# Reading a minibinder's interface with a DNA repair methyltransferase

The target is a methylated-DNA--[protein]-cysteine S-methyltransferase from Gammaproteobacteria, and the starting design is a helical minibinder of 72 residues. All structures and binding outcomes here are computed, not measured.

Target sequence: MPRSAPPLIEFATTQTDFAAILIARSHKGVCTILLGDSPTQLYADLQQRLPKAQLLEQEQEQEHSLAPLLKNITDFLDKPLTPLDFTLDIQGSDFQQSVWTVLRSIPVGQTLSYSEVAERLGKPKSVRAVANACAANPLALVIPCHRILRADGGISGYRWGVERKRALLAKEQQAVQ

Starting design: REFSDLQLYSLRGVLRFARAEGDTPAERLAWIDDFGEAEGFSREDLKEMARILLERDPANRELYEMGLEVMQ

Predicted complex (target, then binder):
């Protein structure tokens, strides 16, 4: 049974020294935040994520503009104690959303291991599945998968690049000192 | 069986992670199978999803071919 109309997804991008950033919003809220090397790369990834959506690039304009949300993200990258209080449209499986809910409880400057997340879910044997859900994170920063480490404290991966994860963690540690 | 666009996109991410984290075909398969167990996909479901992705997203052909090969 098809949906009534293709979803309209507004998006905007910006380029910073840290990353290109894409933010996308559905009728219900921010549904995608991507980091990468260029706006062109991020647009291609958004198309693959939402292939049936009507994607509309937003200009910087009035009160419904995405520009303030992009600024909120860049402010967070500079000062990680900056709140990211977006209305979210989190799209994922029941399992993925259960993992992401645990991730969202991790404060700035703190971390959990993949196994600790699995334990909090009541699924201590599902460590790889937790890591898979972290890799599927649709909302960079707001769902803070950069705050998940191996039990030995090592960085095992980050959807948007291990060096970005390392830099985010270092910045957050400095901010909470 | 029908798979949503988000389910297919999730498998793409799992395959990238398995390639990055798994040094052997057996390790890569374990990452893929654990995803299937958590999400309710059989090995055959995962193979069909990879075949759909291979047709739909040929720019990442080698990723999907790796997935199909280890799932044989």
């Amino acid at each position: 049974m098809p949906r009534s109309a293709p979803p309209l997804i507004e998006f905007a991008t910006t380029q910073t020294d840290f990353a290109a950033i894409l933010i996308a919003r559905s009728h219900k809220g921010v549904c995608t935040i991507l980091l990468g090397d260029s706006p062109t790369q991020l647009y291609a990834d958004l198309q693959q994520r939402l292939p049936k959506a009507q994607l509309l690039e937003q200009e910087q304009e009035q009160e419904h503009s995405l520009a303030p949300l992009l600024k909120n993200i860049t402010d967070f990258l500079d000062k990680p104690l900056t709140p990211l209080d977006f209305t979210l449209d989190i799209q994922g499986s029941d399992f993925q959303q259960s993992v992401w809910t645990v991730l969202r409880s991790i404060p700035v400057g703190q971390t959990l291991s993949y196994s600790e997340v699995a334990e909090r879910l009541g699924k201590p044997k599902s460590v790889r599945a937790v890591a898979n859900a972290c890799a599927a994170n649709p909302l960079a920063l707001v769902i803070p998968c950069h705050r998940i480490l191996r039990a030995d404290g090592g960085i095992s991966g980050y959807r948007w690049g291990v060096e970005r994860k390392r830099a985010l963690l270092a910045k957050e540690q400095q901010a909470v000192q | 069986r029908e798979f949503s666009d988000l389910q297919l996109y999730s498998l793409r991410g799992v395959l990238r992670f398995a390639r990055a984290e798994g040094d052997t075909p057996a390790e890569r398969l374990a990452w893929i199978d654990d995803f299937g167990e958590a999400e309710g996909f059989s090995r055959e479901d995962l193979k069909e999803m990879a075949r759909i992705l291979l047709e739909r997203d040929p720019a990442n052909r080698e990723l999907y071919e790796m997935g199909l090969e280890v799932m044989q």

Two binder helices form the interface. On helix 1, Asp5 makes a salt bridge with target Lys52, and Leu6 rests against target Arg49 and Gln91. Tyr9 hydrogen-bonds to target Asp45 and Arg159, Ser10 to target Gln96, and Arg12 to target Gln48. Val14 and Phe17 cover the target helix bearing Ala131, Asn132 and Ala135.

On binder helix 2, Ala30, Trp31 and Asp34 gather around target Arg128. Ala38 meets target Phe95, and Glu39 hydrogen-bonds to target Ser93. Mutations always refer to the binder.

## 1. Tyr9His/Trp31Gln

In complex with the target, Tyr9His/Trp31Gln is predicted to reduce affinity sharply relative to the starting design. His9 keeps the hydrogen bond to target Arg159 but loses target Asp45 and Gln48. Gln31 adds hydrogen bonds to target Arg128 and Asn132 while leaving Ala131. The new bonds apparently cannot make up for what the two large rings supplied.

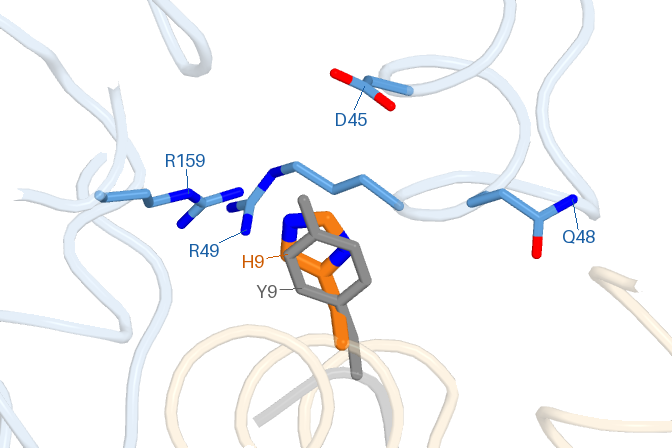
Tyr9His beside target Asp45, Gln48, Arg49 and Arg159, with the old side chain gray, the new one orange and target residues blue. These views use one predicted model apiece and draw its polar contacts as dashes; the text goes by what most predictions agree on, which may be fewer bonds.

## 2. Tyr9Phe/Ala38Glu

The mutant under evaluation is Tyr9Phe/Ala38Glu, and it is modelled as a looser binder than the starting design. Lacking a hydroxyl, Phe9 loses the hydrogen bonds to target Asp45 and Arg159. Glu38 gains a salt bridge with target Lys123, but binder Asp5 loses its own with target Lys52. The losses seem to outweigh the gain.

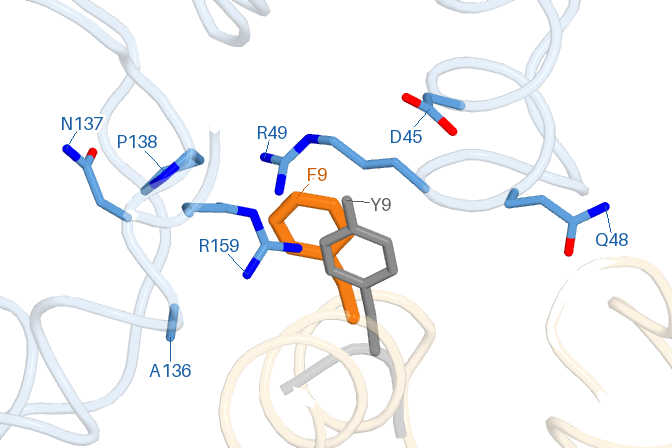
Tyr9Phe among target residues including Asp45, Gln48, Arg49 and Arg159.

## 3. Asp5Met/Leu6Trp

Let's talk about Asp5Met/Leu6Trp. It is predicted to hurt binding badly. Uncharged Met5 cannot keep the salt bridge to target Lys52, and bulky Trp6 retains target Gln91 but loses Arg49. Binder Tyr9 also parts from target Arg159, suggesting that the disturbance spreads along helix 1.

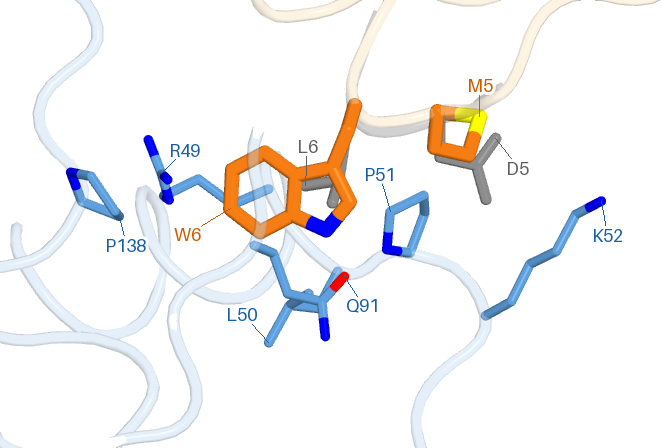
Asp5Met and Leu6Trp near target Arg49, Pro51, Lys52 and Gln91.

## 4. Trp31Tyr

Bearing Trp31Tyr, the binder is expected to bind more strongly, and it becomes the best design so far. The smaller ring still lies against target Arg128, and the backbone hydrogen bond to target Asn132 survives, although packing against Ala131 and Asn132 goes. Elsewhere, binder Tyr9 gains packing with target Asp45, and binder Phe17 and Glu21 reach target Gly157. Tyrosine may let helix 1 settle more closely.

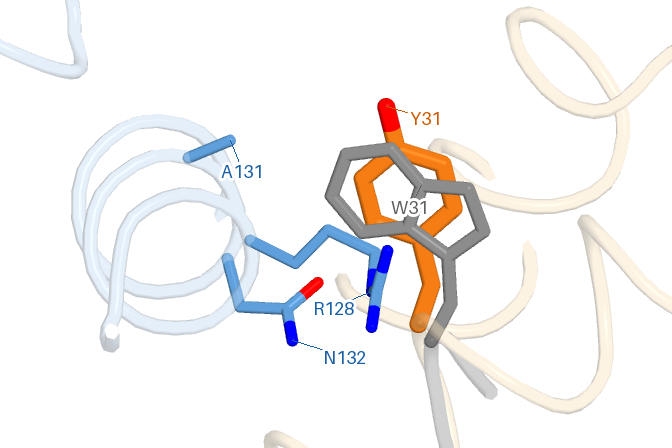
Trp31Tyr beside target Arg128, Ala131 and Asn132.

## 5. Asp5Asn/Arg56Lys

The bottom line on Asp5Asn/Arg56Lys is much poorer predicted binding than the Tyr31 design. Asn5 stays against target Pro51 but lacks the charge to pair with target Lys52. On helix 3, Lys56 loses arginine's faint contact with target Pro51. The salt bridge is the likelier cost, though the mutations are not tested separately.

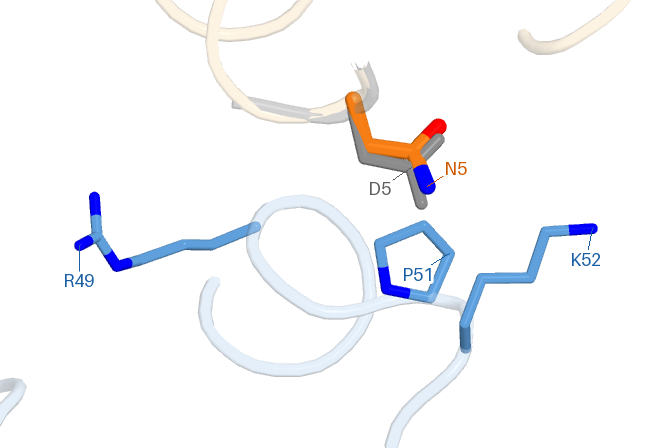
Asp5Asn with target Arg49, Pro51 and Lys52.

## 6. Ala38Asp/Arg56Lys

Ala38Asp/Arg56Lys is computed to be a strongly affinity-reducing change. The binder cannot be placed reliably, so there are no new contacts to read. Ala38 sits against target Phe95, and a short, charged side chain may suit that aromatic surface poorly.

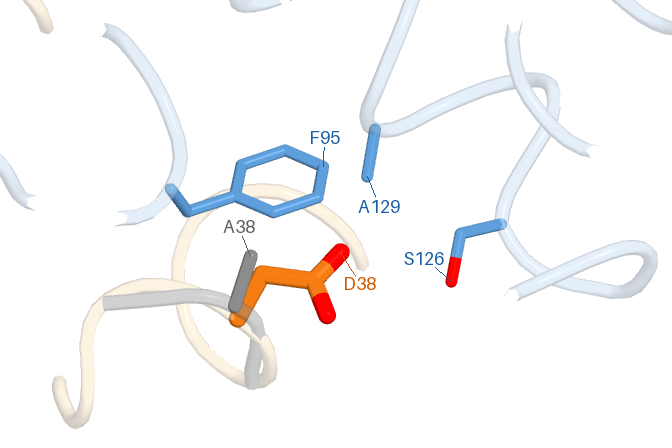
Ala38Asp near target Phe95, Ser126 and Ala129.

## 7. Leu6Val/Tyr9Ile

Next comes Leu6Val/Tyr9Ile, predicted to be a far looser binder than the best design so far. No dependable complex emerges. Isoleucine cannot supply tyrosine's hydrogen bonds to target Asp45 and Arg159, and two beta-branched residues may also weaken helix 1.

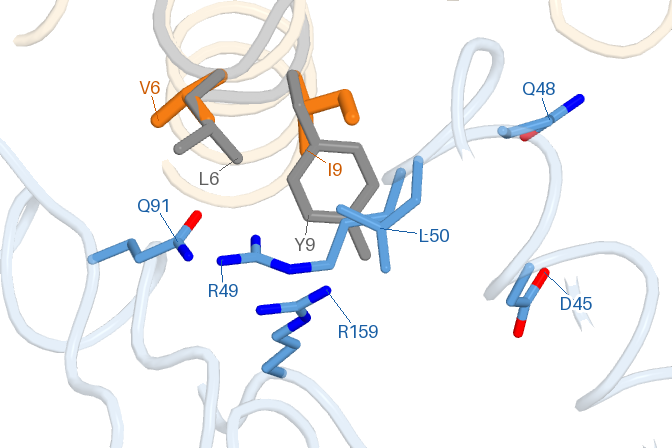
Leu6Val and Tyr9Ile near target Asp45, Arg49, Gln91 and Arg159.

## 8. Tyr31Gln/Glu39Leu

Consider Tyr31Gln/Glu39Leu. It greatly harms modelled binding and leaves the binder's position uncertain. The pair removes both the ring against target Arg128 and the carboxylate that bonds to target Ser93, and either loss could matter.

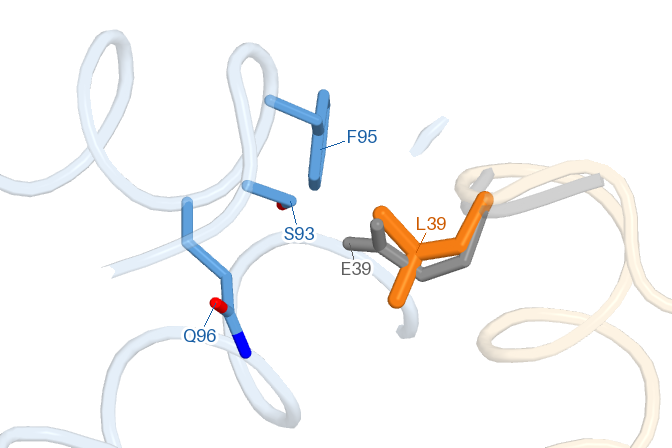
Glu39Leu, laid onto the earlier design's pose, beside target Ser93, Phe95 and Gln96.

## 9. Tyr9Gln/Tyr31Leu

With Tyr9Gln/Tyr31Leu, the binder is predicted to bind much less strongly. Its placement is unresolved. Both tyrosines lie against target arginines, and the replacements probably offer those residues less flat surface to rest on.

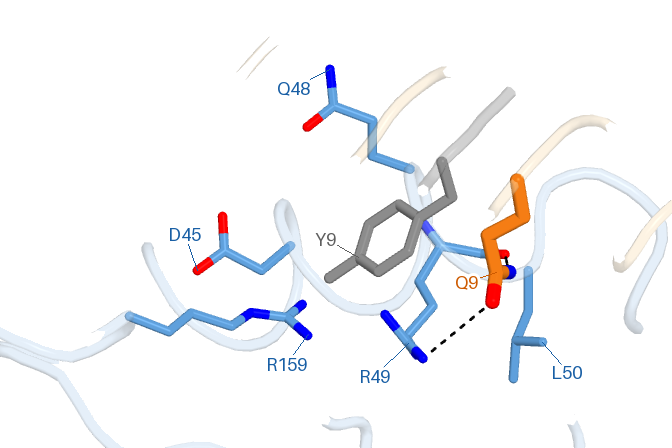
Tyr9Gln with target Asp45, Gln48, Arg49 and Arg159.

## 10. Val14Leu/Ala30Arg

The verdict on Val14Leu/Ala30Arg is far poorer computed binding. Without a trustworthy structure, the reasons are conjecture: leucine may crowd target Asn132, while Arg30 would put a positive charge beside target Arg128.

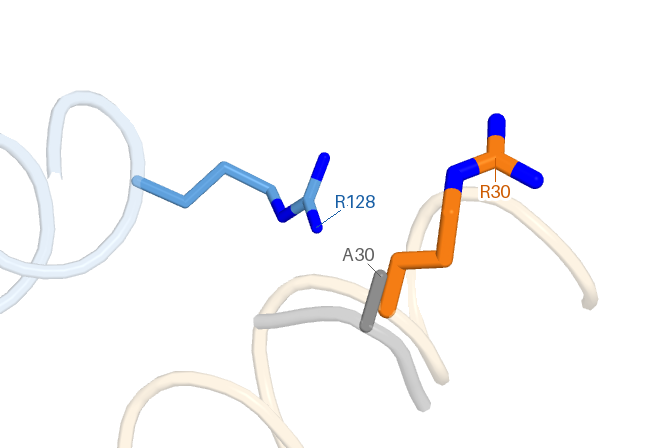
Ala30Arg beside target Arg128.

## 11. Val14Leu/Phe35Leu

For this complex, Val14Leu/Phe35Leu is predicted to lower affinity steeply. No clear binding arrangement appears. In the best design so far, Val14 rests on target Asn132 and Phe35 grazes it, so changing both may spoil the fit around that residue.

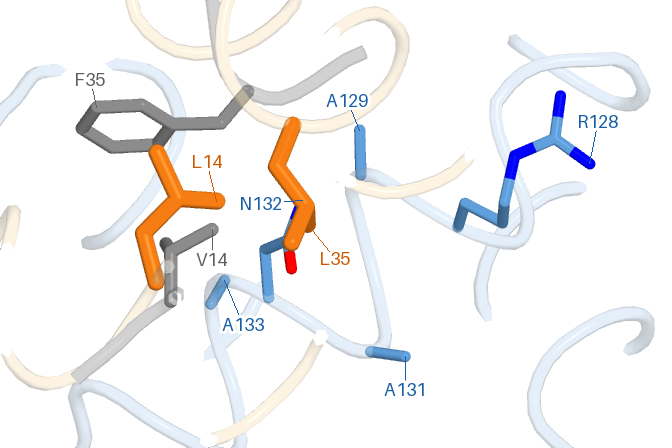
Val14Leu and Phe35Leu, laid onto the earlier design's pose, near target Arg128, Ala129 and Asn132.

## 12. Glu21Ile

Here Glu21Ile is evaluated, and the modelled binder is far looser than the best design so far. Glu21, on helix 1, lies against target Ser156 and hydrogen-bonds to the backbone of target Gly157. Isoleucine cannot make that bond and only skims Ser156. Binder Phe17 also loses target Gly157, so the hold on this loop appears to slip.

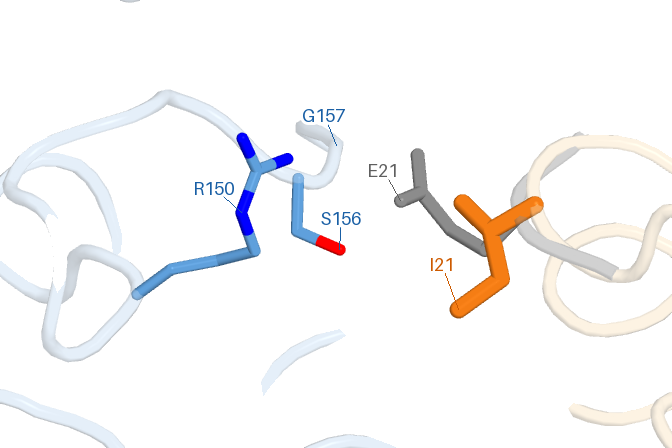
Glu21Ile with target Arg150, Ser156 and Gly157.

## 13. Val14Leu/Ala30Tyr

Let's turn to Val14Leu/Ala30Tyr. It is expected to hurt binding severely, and it yields no reliable pose. Both side chains grow where smaller ones meet target Asn132 and Arg128. Val14Leu recurs in three unfavorable pairs, which casts suspicion on it without isolating it.

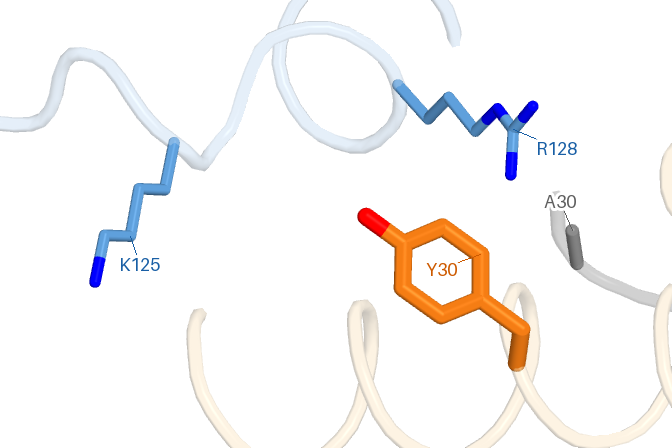
Ala30Tyr near target Lys125 and Arg128.

## 14. Ala20Glu/Glu21Ile

Carrying Ala20Glu/Glu21Ile, the binder is predicted to bind more strongly, and both mutations join Tyr31 in the best design so far. Ala20 has no consistent target contact, whereas Glu20 brushes target Gly157, Tyr158 and Val162. Ile21 shows the same losses as in mutant 12, so the difference lies with Ala20Glu. Moving the negative charge one position may help, but such light contacts do not explain the reversal.

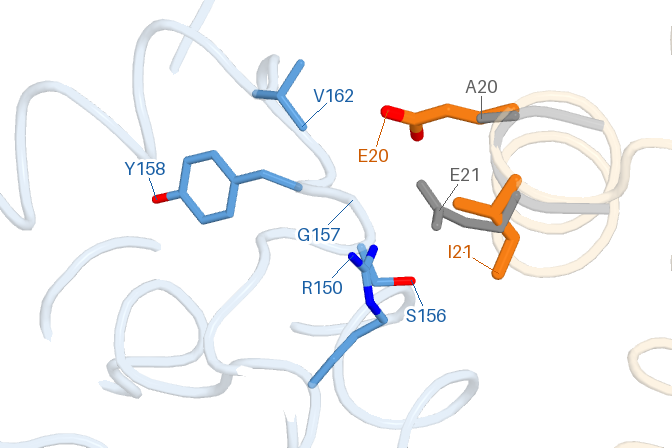
Ala20Glu and Glu21Ile near target Ser156, Gly157, Tyr158 and Val162.

## 15. Val14Asn/Glu20Met

The upshot of Val14Asn/Glu20Met is much poorer predicted binding than the newly updated design. The binder finds no convincing position. Asn14 puts a polar group where valine meets target Asn132, and Met20 removes the recently added charge. Either could contribute.

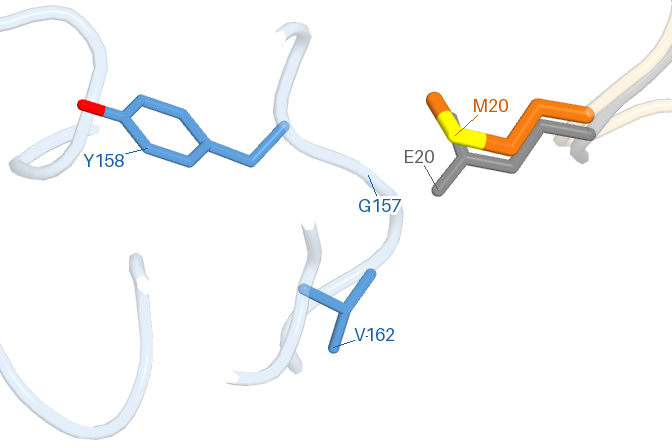
Glu20Met beside target Gly157, Tyr158 and Val162.

## 16. Val14Ser/Glu20Phe

Val14Ser/Glu20Phe is modelled as a large loss of affinity. The binder adopts a different pose, in which Ser14 has no lasting target contact and Phe20 lies against target Asp17, Phe18, Leu77, Ala167 and Lys171. This new patch apparently does not compensate for giving up the original arrangement.

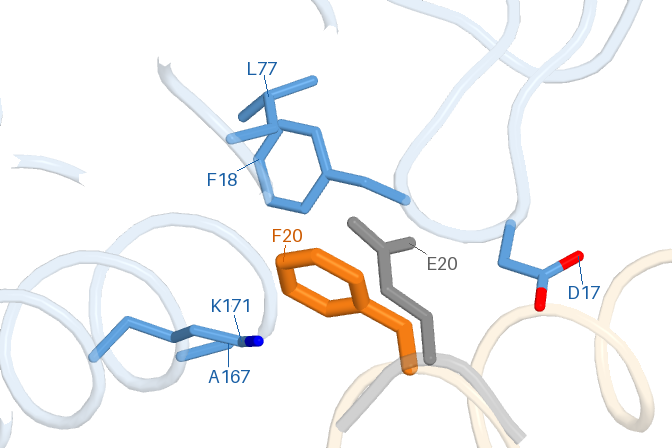
Glu20Phe, with the old binder laid onto the new pose, among target Asp17, Phe18, Leu77, Ala167 and Lys171.

## 17. Leu6Pro/Ile21Tyr

Evaluating Leu6Pro/Ile21Tyr gives a far looser predicted binder than the best design so far. The complex is too uncertain to interpret. Proline may distort helix 1 where Leu6 meets target Gln91 and Gly92, while the effect of tyrosine near target Ser156 is unknown.

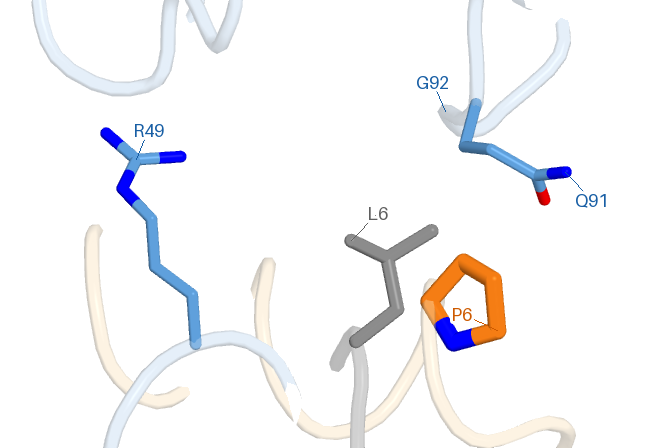
Leu6Pro with target Arg49, Gln91 and Gly92.

## 18. Gly13Ala/Gly67Ala

Now take Gly13Ala/Gly67Ala. It is predicted to help binding, and both mutations are kept. Gly13 only grazes target Ala135, whereas Ala13 sits against target Ala136, a small nonpolar partner for its methyl group. Position 67, on helix 4, has no regular target contact before or after. Alanine favors helices more than glycine does, so either mutation may also steady the fold.

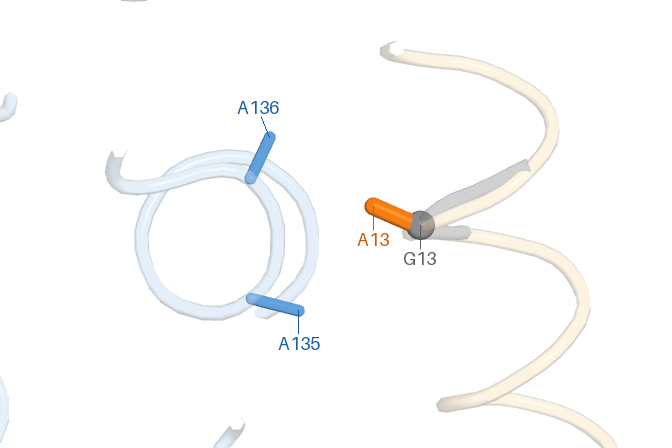
Gly13Ala beside target Ala135 and Ala136.

## What this target wants from a binder

The best design overall is mutant 18, which carries Gly13Ala/Ala20Glu/Glu21Ile/Trp31Tyr/Gly67Ala. Its interface is modelled with confidence, and its predicted binding is far better than that of the start.

Final design: REFSDLQLYSLRAVLRFAREIGDTPAERLAYIDDFGEAEGFSREDLKEMARILLERDPANRELYEMALEVMQ

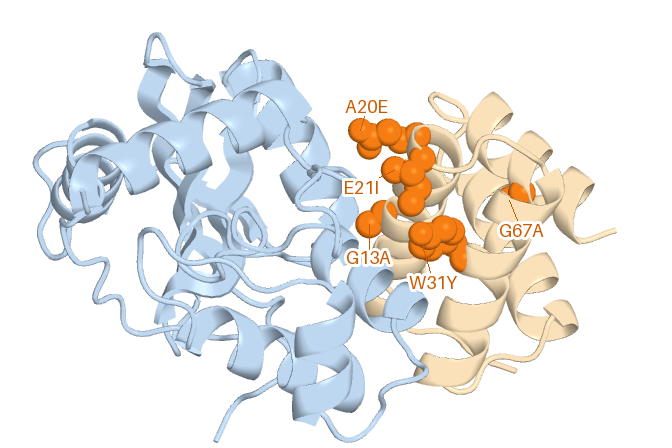
The final complex, with the target pale blue, the binder pale orange and side chains that differ from the start as orange spheres.

On binder helix 1, the predictions favor Asp5 opposite target Lys52, leucine at 6, and Tyr9, whose ring and hydroxyl together engage target Asp45, Gln48, Arg49 and Arg159. Compact, nonpolar Ala13 and Val14 suit the target helix around Asn132 and Ala136. Binder Ile21 is favored with Glu20 beside it, but not with Ala20.

On helix 2, they favor tyrosine over tryptophan at 31, against target Arg128, and retain small residues at 30 and 38 and Glu39 facing target Ser93. Binder Ser10, Arg12, Phe17 and Asp34 also carry the interface, though alternatives are untested.

The predictions disfavor mutants that remove the charge at 5, replace Tyr9, lose the ring at 31, put larger or polar residues at 14, add bulk at 6, 30 or 38, or place proline in helix 1. Most of these warnings come from paired mutations, so each position's share remains an inference.